Mutating a minibinder against a recombinase zinc beta ribbon protein

The target was a recombinase zinc beta ribbon domain-containing protein from metagenomes, possibly a single domain of it: MKRATANQYLSKYILLRDSFPSDRDVVVCCTCGRLVSRFSNKSHAGHFIPKGMGGSSGVYYDERNCHAQGFSCNITLEGNRTEYWPFMEKKYGREVIEELRRKHRLPRRHSITEYGIMYREKYKELLKEFGLKR

The starting binder had 80 residues: MKKLKIIIMPNLLKPSELDKVIEEVKKGLKDGKNVDLTIHYSKSFTPKNLPKSVKEFVHKALKLQDENEDFTLRAKEIKN

Co-folded model of the target and the binder:
Amino acid sequence: MKRATANQYLSKYILLRDSFPSDRDVVVCCTCGRLVSRFSNKSHAGHFIPKGMGGSSGVYYDERNCHAQGFSCNITLEGNRTEYWPFMEKKYGREVIEELRRKHRLPRRHSITEYGIMYREKYKELLKEFGLKR
Amino acid sequence: MKKLKIIIMPNLLKPSELDKVIEEVKKGLKDGKNVDLTIHYSKSFTPKNLPKSVKEFVHKALKLQDENEDFTLRAKEIKN
């Protein structure tokens, strides 16, 4: 599986997981609360610990490292780190954050295909759970 | 005359009241204000079927956000 395809499945899963409870067609930006269409090119799966030098990190496919963000927070504000850190502390606590930082320094151990398949299946299962076709 | 902040819980509003909120947003934008509309929601209130008027309201507001850089639509979770 190509890296771009695997990353697309990760993004689809994260955006659906983080979609607005009353309307699964919209997502809520985790760092500023802005609503964006889940199908818009302005909705992104934003990474708390960004990819490192060479475009990859040990936590790139870690579900706890990815949350819905709008374009302005993810791109213009380069992740909006000032608000992403308190969000992560509230949601997961400090121990998980330290685990992600430690894991980030480790070599990647999983194939792109393995992660792509995993997130494709997670996305399909979540669609069924929510009664959605897409 | 710089900012207009509106906070609502749309599930508690009649369709006519939701329409008035949309009109207030439009008026603020016409007056040259930066408008921030925040809708409050609760996890304990997660209906399987969002009332038609509330869904239509959210989509109207999303369209206004797309058409106006001075308008921001936000959601905030309210805890019990």
């Amino acid at each position: 599986m190509k890296r771009a395809t695997a990353n697309q499945y990760l993004s689809k899963y994260i955006l659906l997981r983080d979609s607005f409870p009353s309307d699964r067609d919209v997502v809520v930006c985790c760092t500023c609360g802005r609503l964006v269409s889940r199908f818009s090119n302005k909705s992104h799966a934003g990474h708390f610990i960004p990819k490192g030098m060479g475009g990859s990190s040990g936590v790139y496919y870690d579900e706890r490292n990815c949350h819905a963000q709008g374009f302005s927070c993810n791109i213009t504000l380069e992740g909006n780190r000032t608000e992403y850190w308190p969000f992560m502390e509230k949601k997961y606590g400090r121990e998980v954050i330290e685990e992600l930082r430690r894991k980030h320094r480790l070599p990647r151990r999983h194939s792109i295909t393995e992660y792509g398949i995993m997130y494709r299946e997670k996305y399909k299962e979540l669609l069924k759970e929510f009664g959605l076709k897409r | 005359m710089k900012k207009l902040k509106i906070i609502i819980m749309p599930n508690l509003l009649k369709p006519s009241e939701l329409d008035k909120v949309i009109e207030e947003v439009k008026k603020g934008l016409k007056d040259g204000k930066n408008v921030d509309l925040t809708i409050h929601y609760s996890k304990s209130f997660t209906p399987k079927n969002l009332p038609k008027s509330v869904k239509e309201f959210v989509h109207k507001a999303l369209k206004l956000q797309d058409e106006n850089e001075d308008f921001t639509l936000r959601a905030k979770e309210i805890k019990n």

The binder's third strand paired with target G33 and L35 through backbone hydrogen bonds. Its second strand lay against target F20, and its second helix reached from target D23 to R34 and L35. All structures and outcomes here were computed, with no affinity measurements behind them.

The first variant combined L50V, H59R and R74K. L50 had rested on target S22, H59 had hydrogen-bonded to target D23, and R74 had bonded to the target's C32 backbone while lying against G33. The variant ranked better, and all three mutations were kept. V50 still met target S22, K74 lay against target G33 and R34, and binder T46 reached target P21, while R59 had no stable partner. The new packing may have outweighed the lost hydrogen bonds.

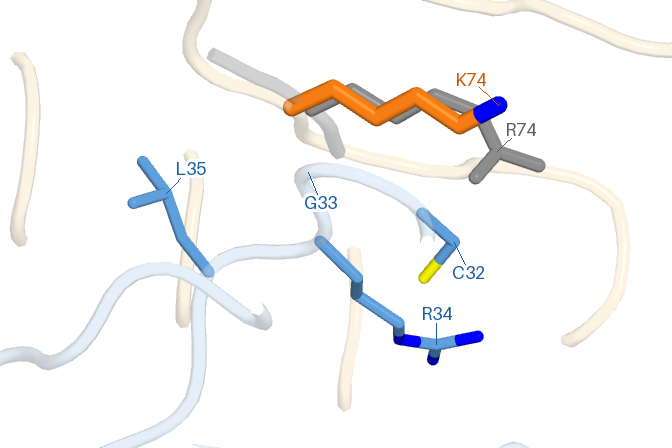
R74K, with the old side chain gray, the new one orange, and target C32, G33, R34 and L35 blue. Here and below, any dashes link polar atoms that lie close in one sampled model; the text counts only contacts that most of the models share.

V54A and L62F changed the second helix, where V54 had grazed target S22 and L62 had sat on target V26 and L35. The pair was predicted to destabilize the complex greatly. F62 extended to target V36 and S37, but binder A75 lost target L35, so the larger ring may have disturbed the neighboring strand.

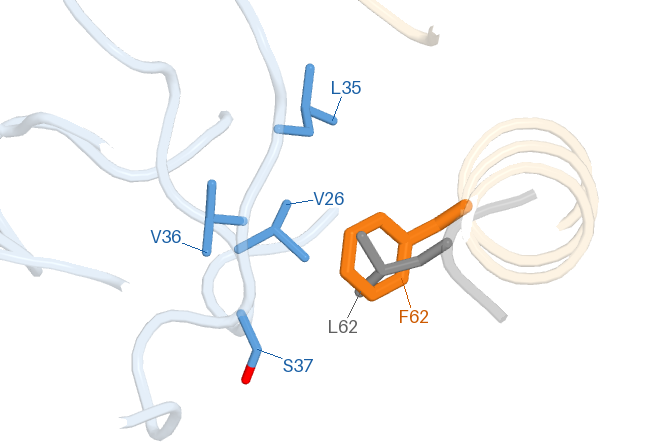
L62F beside target V26, L35, V36 and S37.

Next came K55R, L62V and K74D. K55 had brushed target S22 and D23, L62 had covered target V26 and L35, and K74 had met target G33 and R34. This variant ranked far worse. V62 no longer reached target L35, nor D74 target R34. Both side chains may have been too short, even though aspartate could in principle pair with arginine.

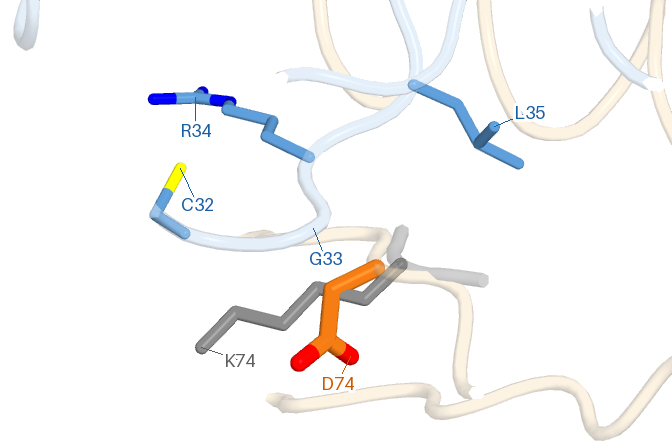
K74D with target C32, G33, R34 and L35.

I39S and A75E replaced two residues that touched target F20; A75 had also contacted target V28 and L35 and paired with the G33 backbone. The result was far inferior by the score, and no reliable binding pose emerged. That left no contacts to interpret, though burying a carboxylate in this hydrophobic patch would probably be costly.

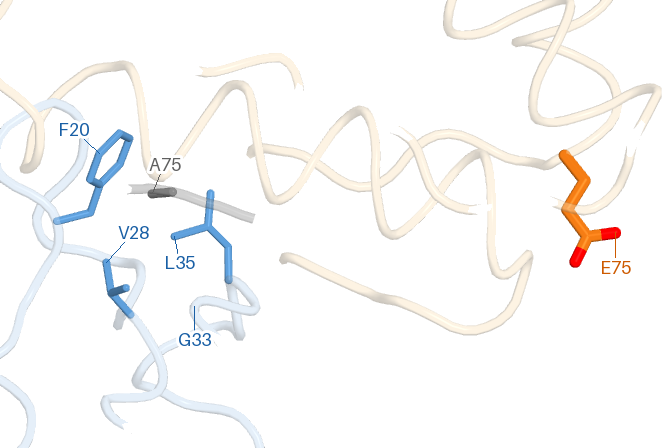
A75E, with the variant laid onto the earlier design's pose, near target F20, V28, G33 and L35.

N11D was paired with Q65F. N11 had only skimmed target S22, whereas Q65 had lain against target R34 and hydrogen-bonded to both R34 and the L35 backbone. The variant ranked far worse than the best design so far. D11 had no regular contact, and F65 merely grazed target L35. A phenyl ring cannot replace an amide's hydrogen bonds, which was the likely problem.

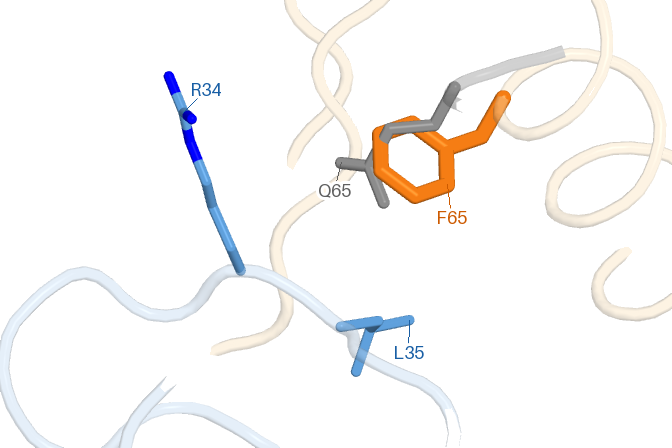
Q65F next to target R34 and L35.

V50M and L73N followed. V50 had touched target S22, and L73 had engaged target L35 through both backbone and side chain. A large destabilization was predicted. Although M50 added target P21, N73 kept only the backbone bond, and binder I39 came off target F20. Strand pairing seemed to need hydrophobic packing beside it.

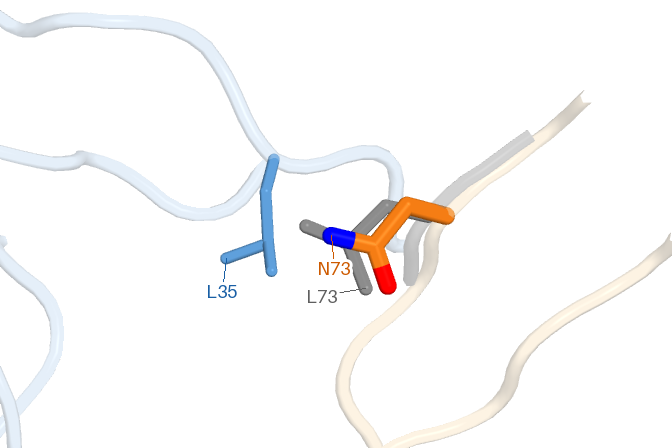
L73N opposite target L35.

F45Q and A75G altered a loop residue with no lasting target contact and the alanine that sat among target F20, V28 and L35. Together they were predicted to stabilize the complex, and both were carried forward. G75 retained just the backbone bond to target G33, but binder Y41 now reached target V28 and binder V58 met target F20. Removing the methyl may have let these neighbors settle in, though F45Q could also have contributed.

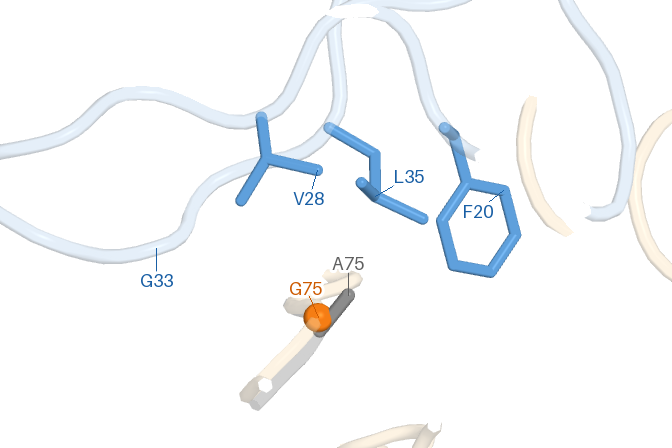
A75G among target F20, V28, G33 and L35.

Y41H, K55R and R59A were made in that new design, where Y41 touched target F20, P21 and V28, K55 brushed target S22 and D23, and R59 now formed salt bridges with target D23 and D25. The variant ranked worse. R55 took up a bridge to target D23, but A59 had no steady partner, H41 lost target V28, and binder V58 left target F20. The new ion pair apparently did not repay those losses.

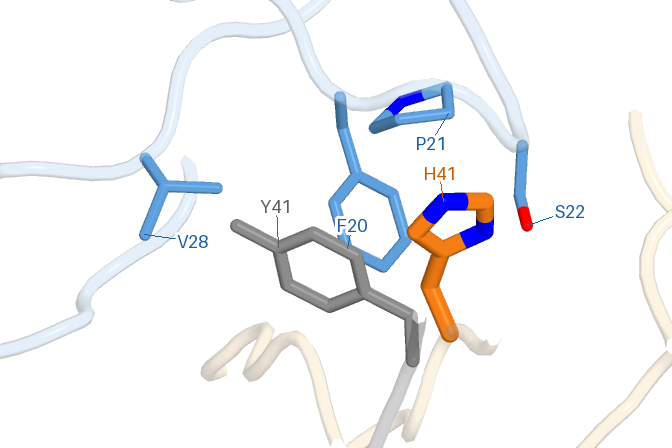
Y41H with target F20, P21, S22 and V28.

L62I and Q65Y replaced the leucine lying on target V26 and L35 and the glutamine bonded to target R34 and L35. By the score, this was far inferior. Both new residues made only glancing contacts, and the amide's hydrogen bonds vanished. Added packing elsewhere, including binder P47 on target R24, seemed unable to compensate for a poorly fitting helix.

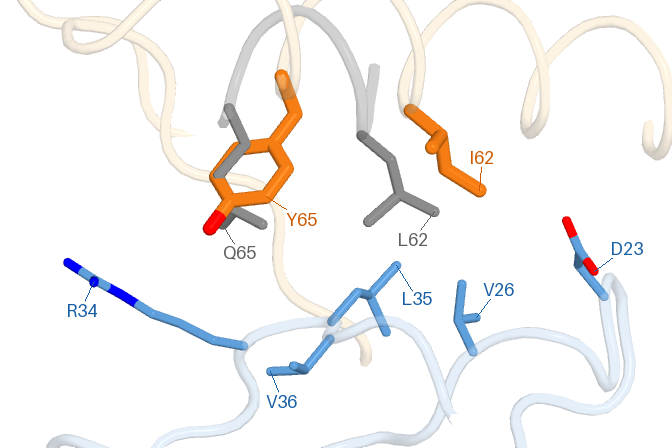
Q65Y and L62I near target D23, V26, R34, L35 and V36.

Another helix variant carried K55R, R59Y and L62F. K55 had skimmed target S22 and D23, R59 had bridged to target D23 and D25, and L62 had rested on target V26 and L35. It ranked far worse. F62 again spread to target V36 and S37, and neither Y59 nor R55 made a salt bridge. Excess bulk and lost charge pairing were both plausible causes.

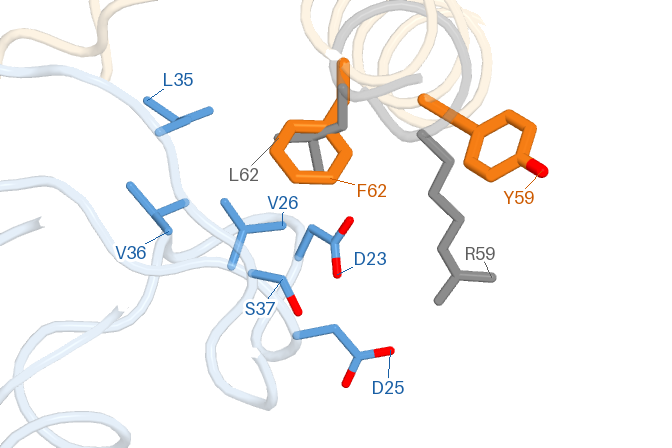
L62F and R59Y with target D23, D25, V26, L35, V36 and S37.

V54N, K55N and G75H came next. V54 and K55 had lightly touched the target loop around S22, and G75 had paired with target G33. The set was predicted to destabilize the complex strongly. H75 contacted target F20, V28 and L35, but binder I39 lost target F20, and binder Y41 lost target P21 and V28. The imidazole probably crowded out the second strand.

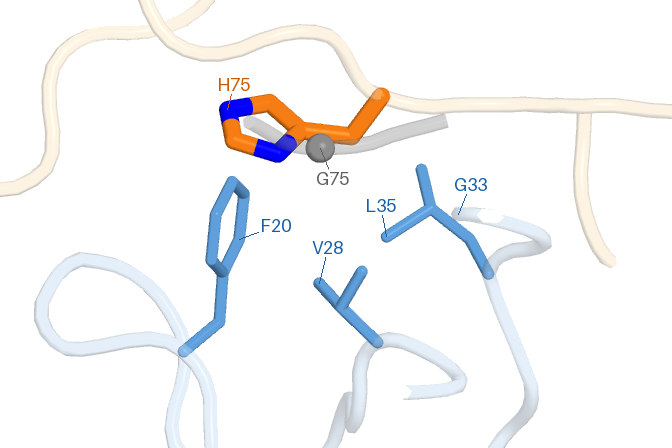
G75H among target F20, V28, G33 and L35.

D36E and S42K involved a strand residue and a loop residue, neither in regular contact with the target. The variant was superior by the score and became the best design so far. E36 still had no partner and K42 only grazed target P21. Elsewhere, binder I39 gained target L35, Q45 made a backbone bond to target S22, and P47 settled on that serine, while Y41 lost target V28 and T46 lost target P21. The effect looked indirect, perhaps a reshaping of the binder loop.

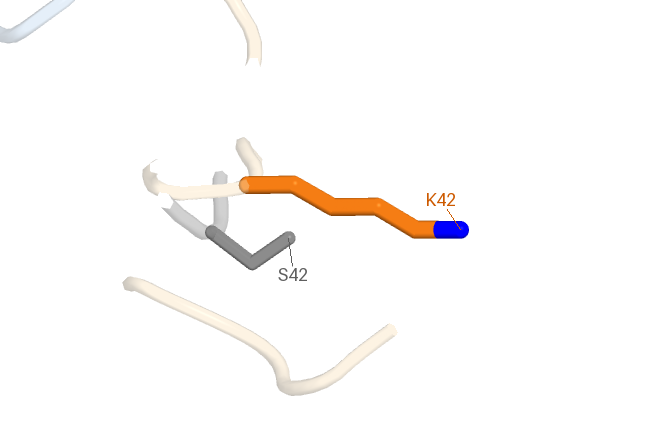
S42K, with no target residue close enough to be drawn.

Within that loop, K43D and P47G changed a lysine that brushed target P21 and the proline on target S22. This pair ranked worse. G47 made a backbone bond to target P21, but binder Q45 lost its bond to target S22, I39 left target L35, and T72 lost a hydrogen bond to target R34. Trading proline for glycine may have loosened the loop.

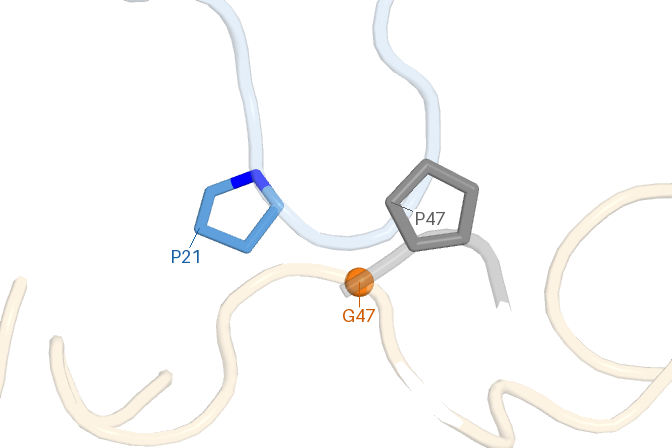
P47G near target P21, with the old binder laid onto the new pose.

K27E and F71M fell in the first helix and third strand, at positions without persistent target contacts. The ranking was essentially unchanged, and neither was kept. M71 just reached target R34, and binder T72 lost its bond to that arginine, suggesting that this bond mattered little.

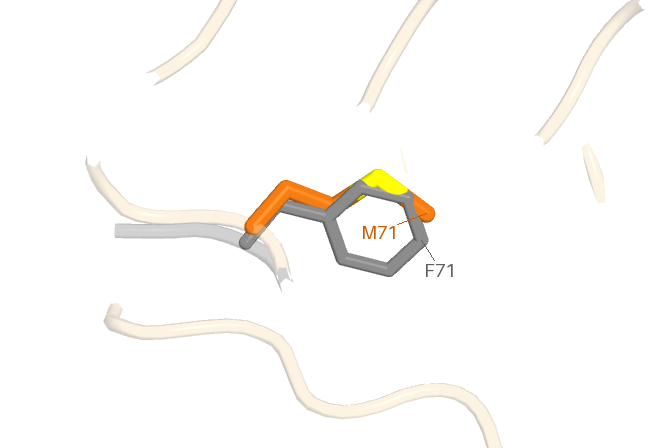
F71M, with no target residue near enough to be shown.

Y41N and K42R replaced the tyrosine on target F20 and P21 and the lysine at the edge of that proline. The prediction was a much less stable complex. N41 touched target F20 and S22, but binder Q45 and P47 lost their hold on target S22, and V58 left target F20. The tyrosine may have supported the adjoining loop as well as packing directly.

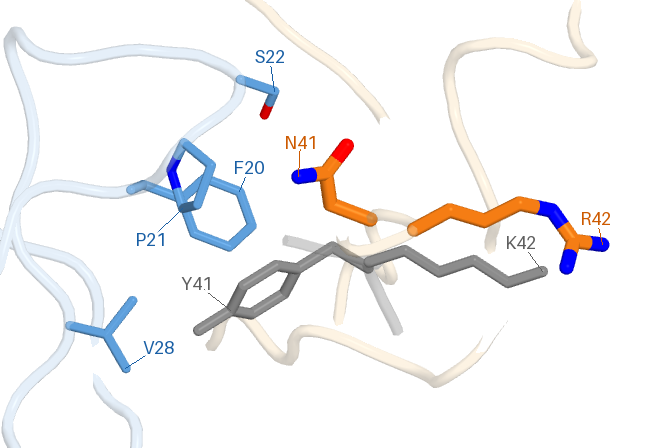
Y41N and K42R with target F20, P21, S22 and V28.

I39N was combined with T46S. I39 had contacted target F20 and L35, and T46 had skimmed target P21 and S22. The variant ranked about level with the best design so far and was not adopted. N39 kept target F20, while binder Q45 and P47 lost their contacts with target S22. A hydrogen bond from binder N11 to that serine and renewed packing of Y41 on target V28 may have offset the losses, even with binder K43 near the like charge of target K91.

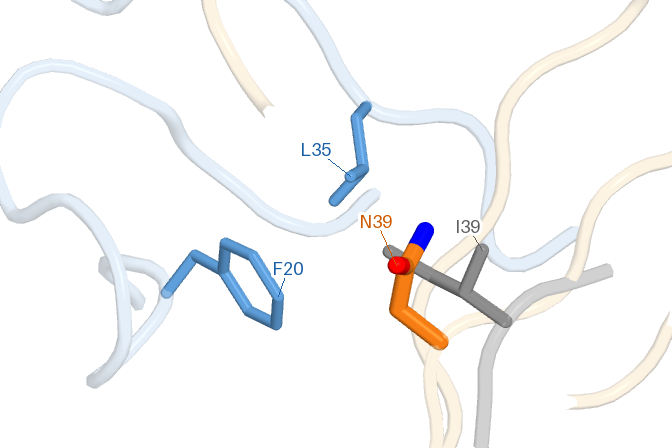
I39N beside target F20 and L35.

Q45R and L73V changed the residue whose backbone bonded to target S22 and the leucine paired with target L35. The outcome was inferior by the score. R45 formed a salt bridge with target E129 in place of the backbone bond, and V73 preserved the leucine's contacts. However, binder I39 lost target L35, P47 lost target S22, and Q65 lost its bond to target R34, which together probably outweighed the new bridge.

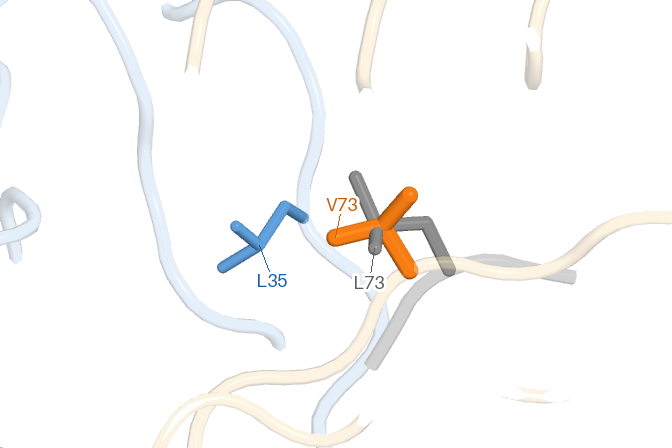
L73V opposite target L35.

Y41F and Q45M altered the tyrosine resting on target F20 and P21 and the glutamine bonded through its backbone to target S22. The variant ranked far worse. F41 kept the same partners, M45 only brushed target P21 and S22, and binder T72 lost its bond to target R34. The missing hydroxyl or a shifted loop may have mattered, but the contacts did not explain so large a drop.

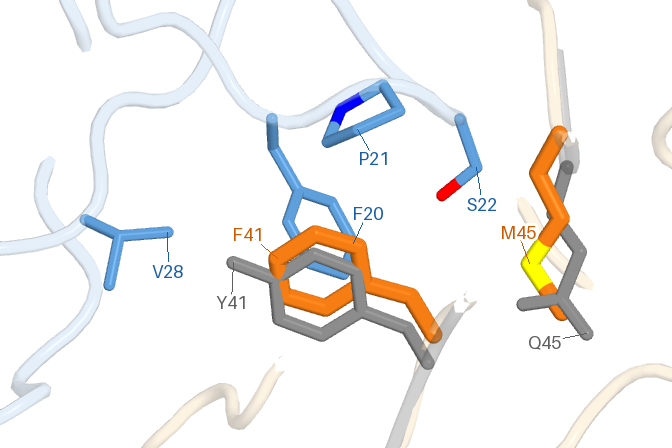
Y41F and Q45M with target F20, P21, S22 and V28.

The best design overall carried D36E, S42K, F45Q, L50V, H59R, R74K and A75G. It ranked far better than the start and had a confidently predicted interface: MKKLKIIIMPNLLKPSELDKVIEEVKKGLKDGKNVELTIHYKKSQTPKNVPKSVKEFVRKALKLQDENEDFTLKGKEIKN

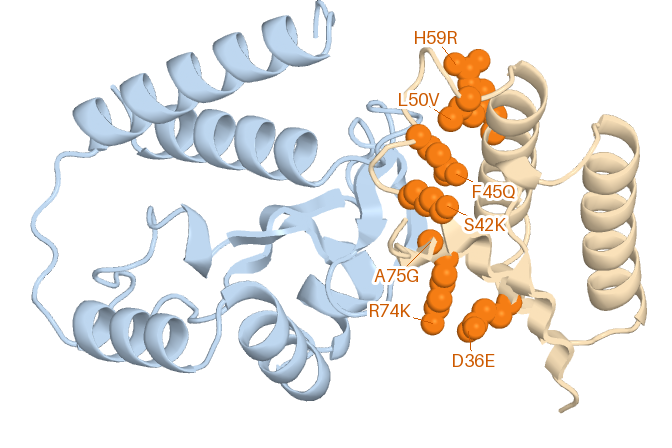
The whole final complex, with the target pale blue, the binder pale orange, and side chains that differ from the start as orange spheres.

The predictions favored a binder that paired its backbone at positions 73 and 75 with target L35 and G33, and covered the adjacent hydrophobic surface with closely fitting side chains. That meant leucine at 73 on target L35, leucine at 62 on target V26 and L35, tyrosine at 41 and valine at 58 on target F20, and glycine at 75 to leave room. They also favored glutamine at 65, hydrogen-bonded to target R34 and the L35 backbone, and a loop holding Q45, P47 and V50 against target S22. Lysine at 74 lay along target C32 and G33, while position 39 accepted asparagine as well as isoleucine in one variant.

Because mutations always came in groups, each preference remained an inference. The predictions argued most consistently against aromatic or beta-branched residues at 62, aromatics at 65, large side chains at 75, and replacing Y41 or L73. A bigger side chain often touched more of this target yet belonged to a poorer design, so fit appeared to matter more than reach.